# Nanobody designs against a Caldisphaera protein

The target is a putative transcriptional regulator from Caldisphaera.

Target sequence: MSQDKCELTQNLWEKLAKKWTLAVVYNLGKSNGSGFNELKNNIGNISPSSLVERLTELESMGIIKREVIPNKPPRVLYKLTKKGEELYNILDQLVSWYLKNSEVIIGNKEIA

Starting nanobody, numbered sequentially along the chain: EVQLVESGGGLVQAGGSLRLSCVASGINFFFFETAWYRQPPGNERDWVATIVGTEIFFADSVKGRFTVSRDNAKNTLYLQMNSLEPEDTATYYCWDMIYDIWGQGTLVTVSS

Co-folded model of the target and the binder:
Amino acid sequence: MSQDKCELTQNLWEKLAKKWTLAVVYNLGKSNGSGFNELKNNIGNISPSSLVERLTELESMGIIKREVIPNKPPRVLYKLTKKGEELYNILDQLVSWYLKNSEVIIGNKEIA
Amino acid sequence: EVQLVESGGGLVQAGGSLRLSCVASGINFFFFETAWYRQPPGNERDWVATIVGTEIFFADSVKGRFTVSRDNAKNTLYLQMNSLEPEDTATYYCWDMIYDIWGQGTLVTVSS
Repeated sequence: MSQDKCELTQNLWEKLAKKWTLAVVYNLGKSNGSGFNELKNNIGNISPSSLVERLTELESMGIIKREVIPNKPPRVLYKLTKKGEELYNILDQLVSWYLKNSEVIIGNKEIA
Repeated sequence: EVQLVESGGGLVQAGGSLRLSCVASGINFFFFETAWYRQPPGNERDWVATIVGTEIFFADSVKGRFTVSRDNAKNTLYLQMNSLEPEDTATYYCWDMIYDIWGQGTLVTVSS
């Protein structure tokens, strides 16, 4: 019944493999909501325009949502959706794998 | 360079209308998190409206009289001010909260 699983997977990689995308998801998964500038600072070295693009893409994919707290003036928070939390859990496992294997993967450049 | 330029201010009689513009340059302007503020003569800046994506929030003092619209092709945010009163006299500023940049302001004077 799959129309084209390979094509869907390619679209997934094209969207998720962009620089910063997984960093945004991971950093939001570590918090209970984040303002734009807080998120930018936590990621580090991301431009405002790049962060806007990544948030817009992630929102369109249903991975994040924008929550507005009705203060005067209002405050805006970015949070993971349930779908985004599932992705975060996968990413957290990947990070754990990387940290467990970091010496092997990164190598012992100074020892050789 | 990222810049905001407000225009459309002027002298208007009480009960009249004005439409302010805020034109962005140096960015692909989407009004991701943008606000209108005003500064009455001799007073502090007061919040007027905040635009978050497609949602718009207004201060109580202008609610029902002011509206916001945008033209993405022109990188322009509009503030439509109706039923103006002398207490609406102020310099009006737009503020891009993502880049933390203010315009230079446009003066609105409402005579009785």

Every structure and binding outcome here comes from computation rather than experiment.

## 1. Design G53D/I56L

After G53D/I56L, does the nanobody bind more or less avidly?

Prediction: Less avidly, so the starting sequence remains the working design. In CDR2, G53 only grazes target R66. D53 forms a salt bridge with it but also lies near target E59, whose like charge may offset the gain. Binder position 56 makes no steady contact either way, while binder F32 and E33 lose some packing.

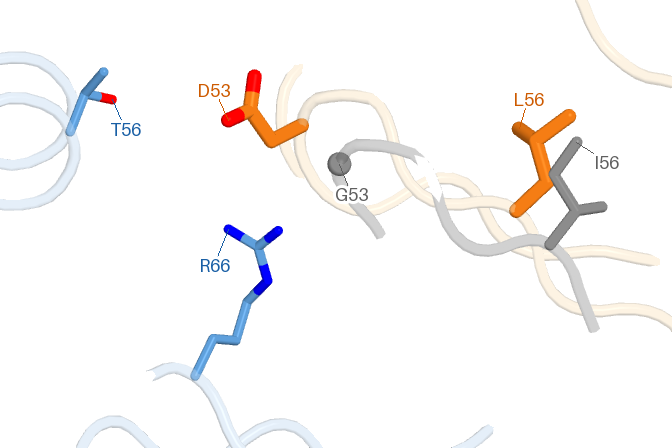
G53D/I56L near target T56 and R66, with old side chains gray, new ones orange and target residues blue. In every panel, a dashed line is a polar contact in that particular model; only those that persist from model to model count as bonds in the text.

## 2. Design F32G/M97E

Is the F32G/M97E version a better binder than the working design?

Prediction: Yes, and it becomes the working design. In CDR1, glycine gives up F32's packing against target F36, V52, R66 and Y78, but neighboring F31 gains a backbone hydrogen bond to R66. In CDR3, M97's passing contact with target N37 becomes a backbone hydrogen bond from E97. Removing the ring may let CDR1 settle differently, though neither mutation is tested alone.

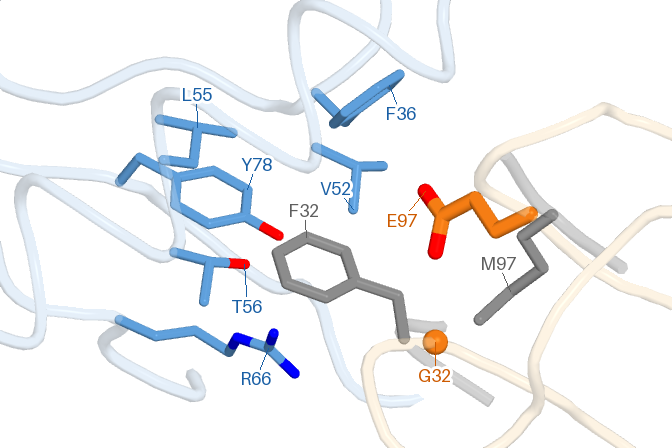
F32G/M97E with target F36, V52, R66 and Y78.

## 3. Design G53W

Does G53W weaken binding?

Prediction: Yes, it does. Tryptophan packs against target R66, which glycine hardly reaches. However, binder F31 loses its hydrogen bond to R66, and binder V52 leaves target R66 and V68. The bulky ring may displace its neighbors without repaying the loss.

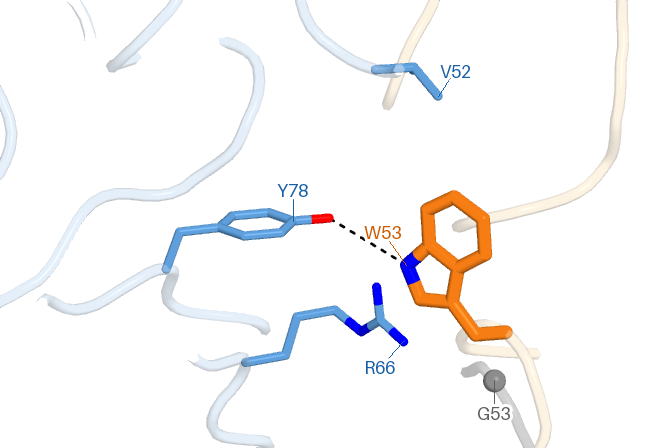
G53W with target V52, R66 and Y78.

## 4. Design V52W/E55M

After V52W/E55M, is binding more or less avid?

Prediction: Much less avid, and no reliable bound arrangement emerges. In the working design's CDR2, V52 rests on target strand residues R66, V68 and V76, while E55 only brushes V68. Tryptophan may be too large for the valine's place, but the mutations are not separated.

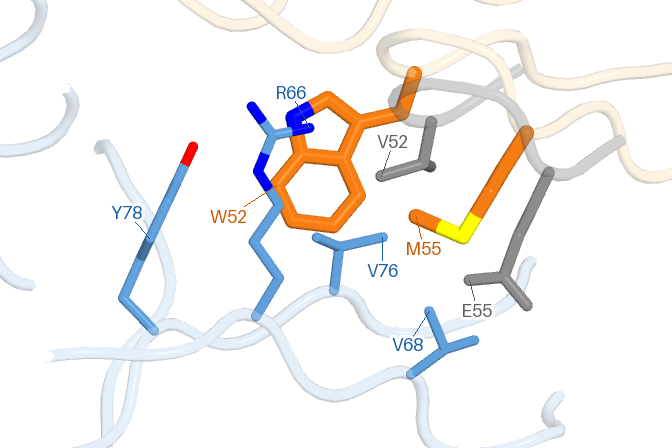
V52W/E55M with target R66, V68, V76 and Y78.

## 5. Design F31L/F57V

Does the F31L/F57V version bind better than the working design?

Prediction: No, far worse. Binder F31 ordinarily lies against target helix residues V52 and T56, and F57 in CDR2 covers target V68 and P74. Both replacements offer less nonpolar surface, but the variant cannot be placed with confidence, so its contacts are unknown.

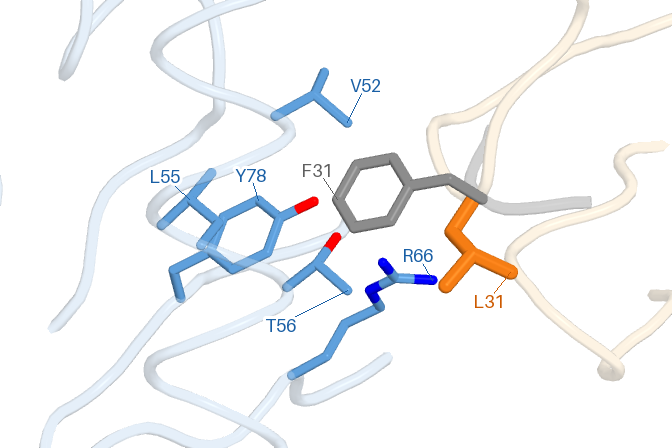
F31L with target V52, L55, T56, R66 and Y78.

## 6. Design F30G/G53D

Does F30G/G53D weaken binding?

Prediction: No, it strengthens it, and both mutations carry forward. CDR1 position 30 has no steady contact before or after. D53 again forms a salt bridge with target R66, this time with no apparent clash with target E59. Binder F31 gains packing on target F36 and binder E33 bonds to the backbone of target V76, although the F31 hydrogen bond and some binder V52 packing disappear. The contrast with design 1 suggests that aspartate's value depends on its surroundings.

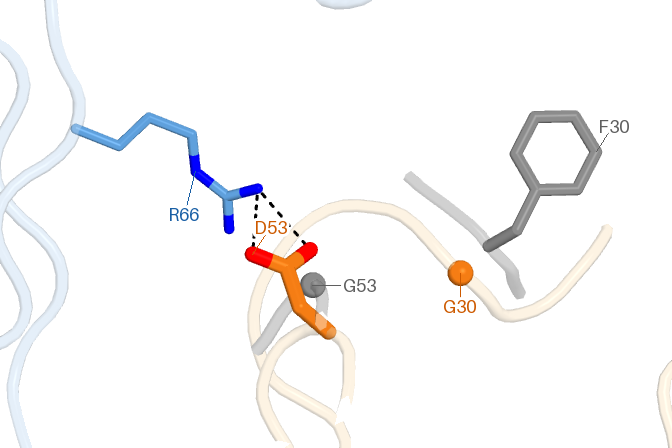
F30G/G53D with target R66.

## 7. Design F31D/F57V

With F31D/F57V, does the nanobody bind more or less avidly?

Prediction: Far less avidly. F31 now sits among target F36, V52, L55 and Y78, whereas D31 makes no steady contact, plausibly because a charge suits this nonpolar patch poorly. V57 keeps target P74 but loses the phenylalanine's reach to V68 and P70. Either loss could contribute.

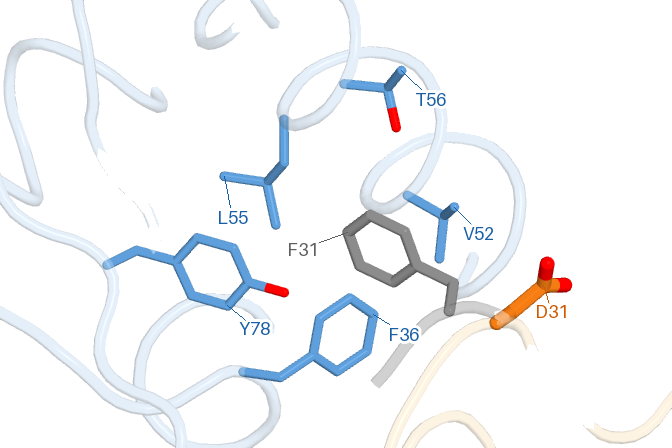
F31D with target F36, V52, L55 and Y78.

## 8. Design E97L/I98M

Is the E97L/I98M version the better binder?

Prediction: No, it is much poorer. In CDR3, M98 packs against target F36 and V52 just as I98 does, but L97 loses the backbone hydrogen bond to target N37. Binder F31 also shifts from target F36 toward T56 and R66, and binder E33 loses its bond to target V76. The mutations may disturb how the loops sit.

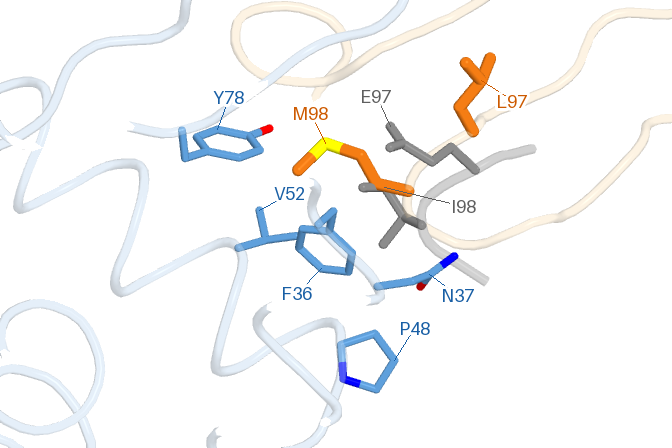
E97L/I98M with target F36, N37, P48 and V52.

## 9. Design F57M/I98Q

Does F57M/I98Q weaken binding?

Prediction: Yes, greatly, leaving no dependable model of the complex. Binder F57 normally covers target V68, P70 and P74, and binder I98 meets target F36 and V52. A flexible methionine and a polar glutamine may suit these nonpolar surfaces less well, though their separate effects are unknown.

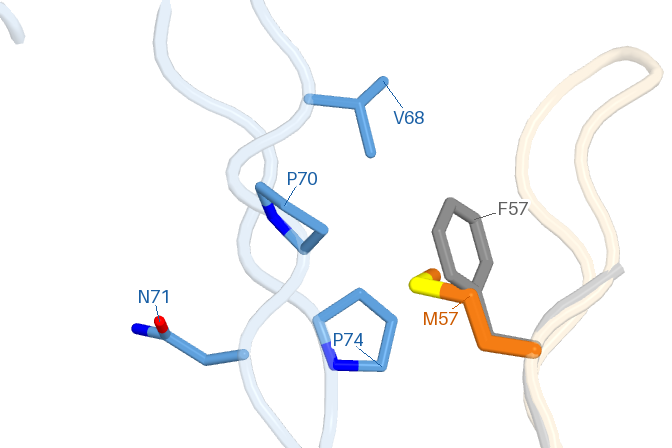
F57M, laid onto the earlier design's pose, with target V68, P70 and P74.

## 10. Design F31L/Y99I

After F31L/Y99I, is binding more or less avid?

Prediction: Much less avid. L31 keeps target V52 and gains packing and a backbone hydrogen bond at R66, but leaves F36, L55 and Y78. In CDR3, I99 loses the tyrosine's contact with target P48. Rings often pack well against proline, so that loss may matter. New hydrogen bonds from binder E97 and D100 evidently do not compensate.

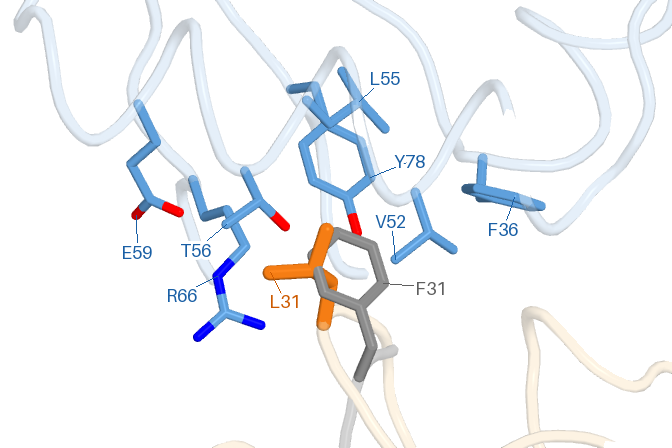
F31L with target F36, V52, L55, R66 and Y78.

## 11. Design F31Y

Does the F31Y version bind better than the working design?

Prediction: No, they are on par, and F31 stays. With its added hydroxyl, Y31 keeps target V52 but loses F36, L55 and Y78, while framework D60 gains packing on target K72. Apparently the phenylalanine's full set of contacts is not essential.

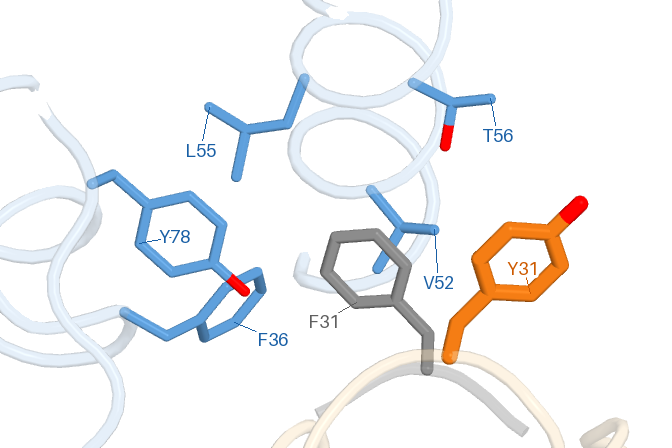
F31Y with target F36, V52, L55 and Y78.

## 12. Design E33D/E97K

Does E33D/E97K weaken binding?

Prediction: Yes, it does. In CDR1, E33 packs on target V76 and bonds to its backbone, but the shorter D33 scarcely reaches it. K97 reverses a charge and loses the hydrogen bond to target N37. Binder F31 and I98 also shed some packing. Shorter reach and altered loop placement could both contribute.

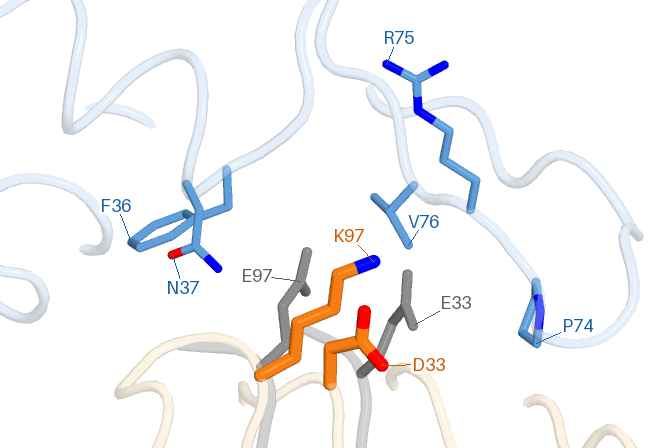
E33D/E97K with target N37, P74 and V76.

## 13. Design T50N/F57R

With T50N/F57R, does the nanobody bind more or less avidly?

Prediction: Far less avidly, with no trustworthy placement on the target. In CDR2, T50 and F57 both rest on target P74, and F57 also covers V68 and P70. A more polar asparagine and a charged arginine probably match this nonpolar surface poorly.

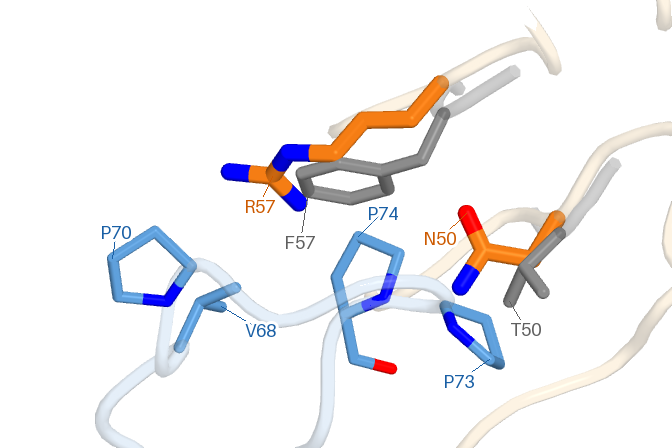
T50N/F57R with target V68, P70, P73 and P74.

## 14. Design E33L

Is the E33L version a better binder than the working design?

Prediction: Yes, and it takes over as the working design. Leucine gives up glutamate's hydrogen bond to the backbone of target V76, but packs against both V76 and P74. Binder V52 shifts from target V76 to V68. This lone mutation suggests that nonpolar packing is worth more here than a hydrogen bond from a charged side chain.

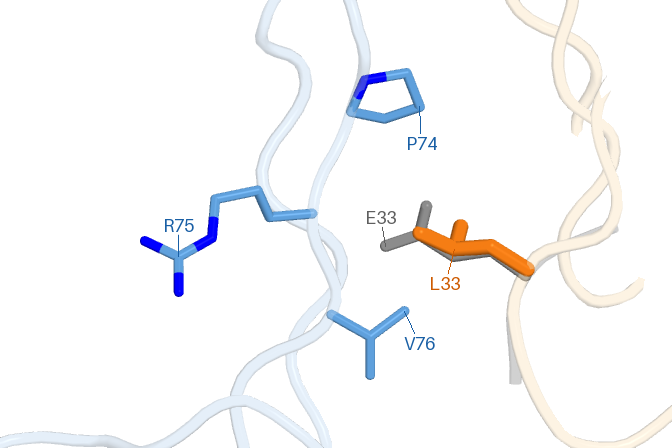
E33L with target P74, R75 and V76.

## 15. Design N28D

Does N28D weaken binding?

Prediction: No, binding looks unaffected, and N28 stays. Neither side chain at this CDR1 position steadily touches the target, which probably explains why the added charge matters little.

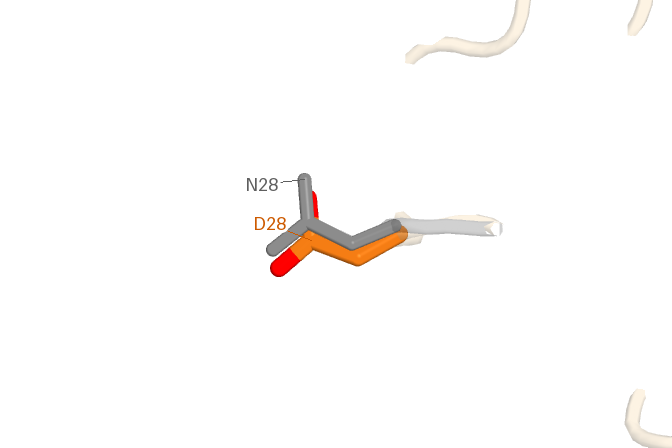
N28D, with no target residue close enough to draw.

## 16. Design F31V/E55V

After F31V/E55V, is binding more or less avid?

Prediction: Apparently neither, and the working design stands. V31 only skims target R66 and Y78, giving up F31's nonpolar packing and its backbone hydrogen bond to R66. V55 loses the glutamate's faint contact with target V68. The contacts do not explain why these losses cost so little.

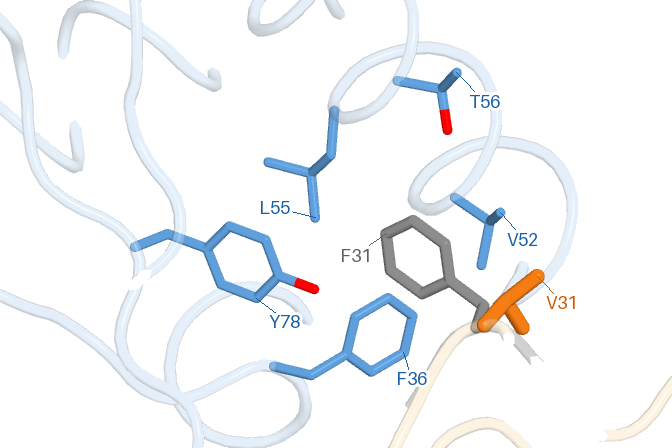
F31V with target F36, V52, L55 and Y78.

## What does this target want from a binder?

The best design is design 14, which carries F30G/F32G/E33L/G53D/M97E. It is predicted to bind far better than the start, with moderate confidence in the modelled interface.

Final sequence: EVQLVESGGGLVQAGGSLRLSCVASGINFGFGLTAWYRQPPGNERDWVATIVDTEIFFADSVKGRFTVSRDNAKNTLYLQMNSLEPEDTATYYCWDEIYDIWGQGTLVTVSS

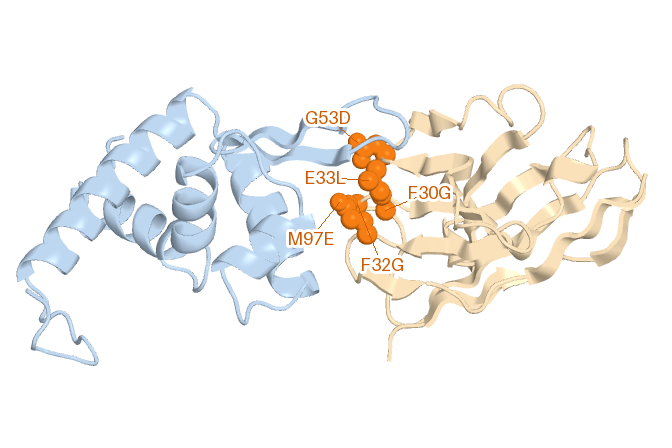
The final complex, with the target pale blue, the binder pale orange and side chains that differ from the start as orange spheres.

The predictions favor nonpolar cover for the target's strands and proline-rich loop. Binder L33, T50, V52 and F57 share target V68, P70, P74 and V76, while framework W47 lies on K72, P73 and P74. Leucine at 33 is the only gain traced to a single mutation. Every design replacing F57 fares far worse, though each carries another mutation too.

On the target's helices, binder F31 meets F36, V52 and L55, I98 meets F36, and Y99 meets P48. Position 31 tolerates tyrosine, or valine alongside E55V, so its ring appears dispensable. Designs that replace I98 or Y99 fare poorly, again in paired mutations.

The favored polar contacts are salt bridges from binder D53 to target R66 and from binder D60 to target K72, plus the backbone hydrogen bond from binder E97 to target N37. Glycines at binder positions 30 and 32 accompany predicted gains, without separate tests.

The predictions argue against tryptophan at binder position 53. More tentatively, they discourage bulk at 52, replacing E97, an acid crowding target E59, and polar or charged side chains at 57 and 98 or aspartate at 31, where the binder faces nonpolar surface.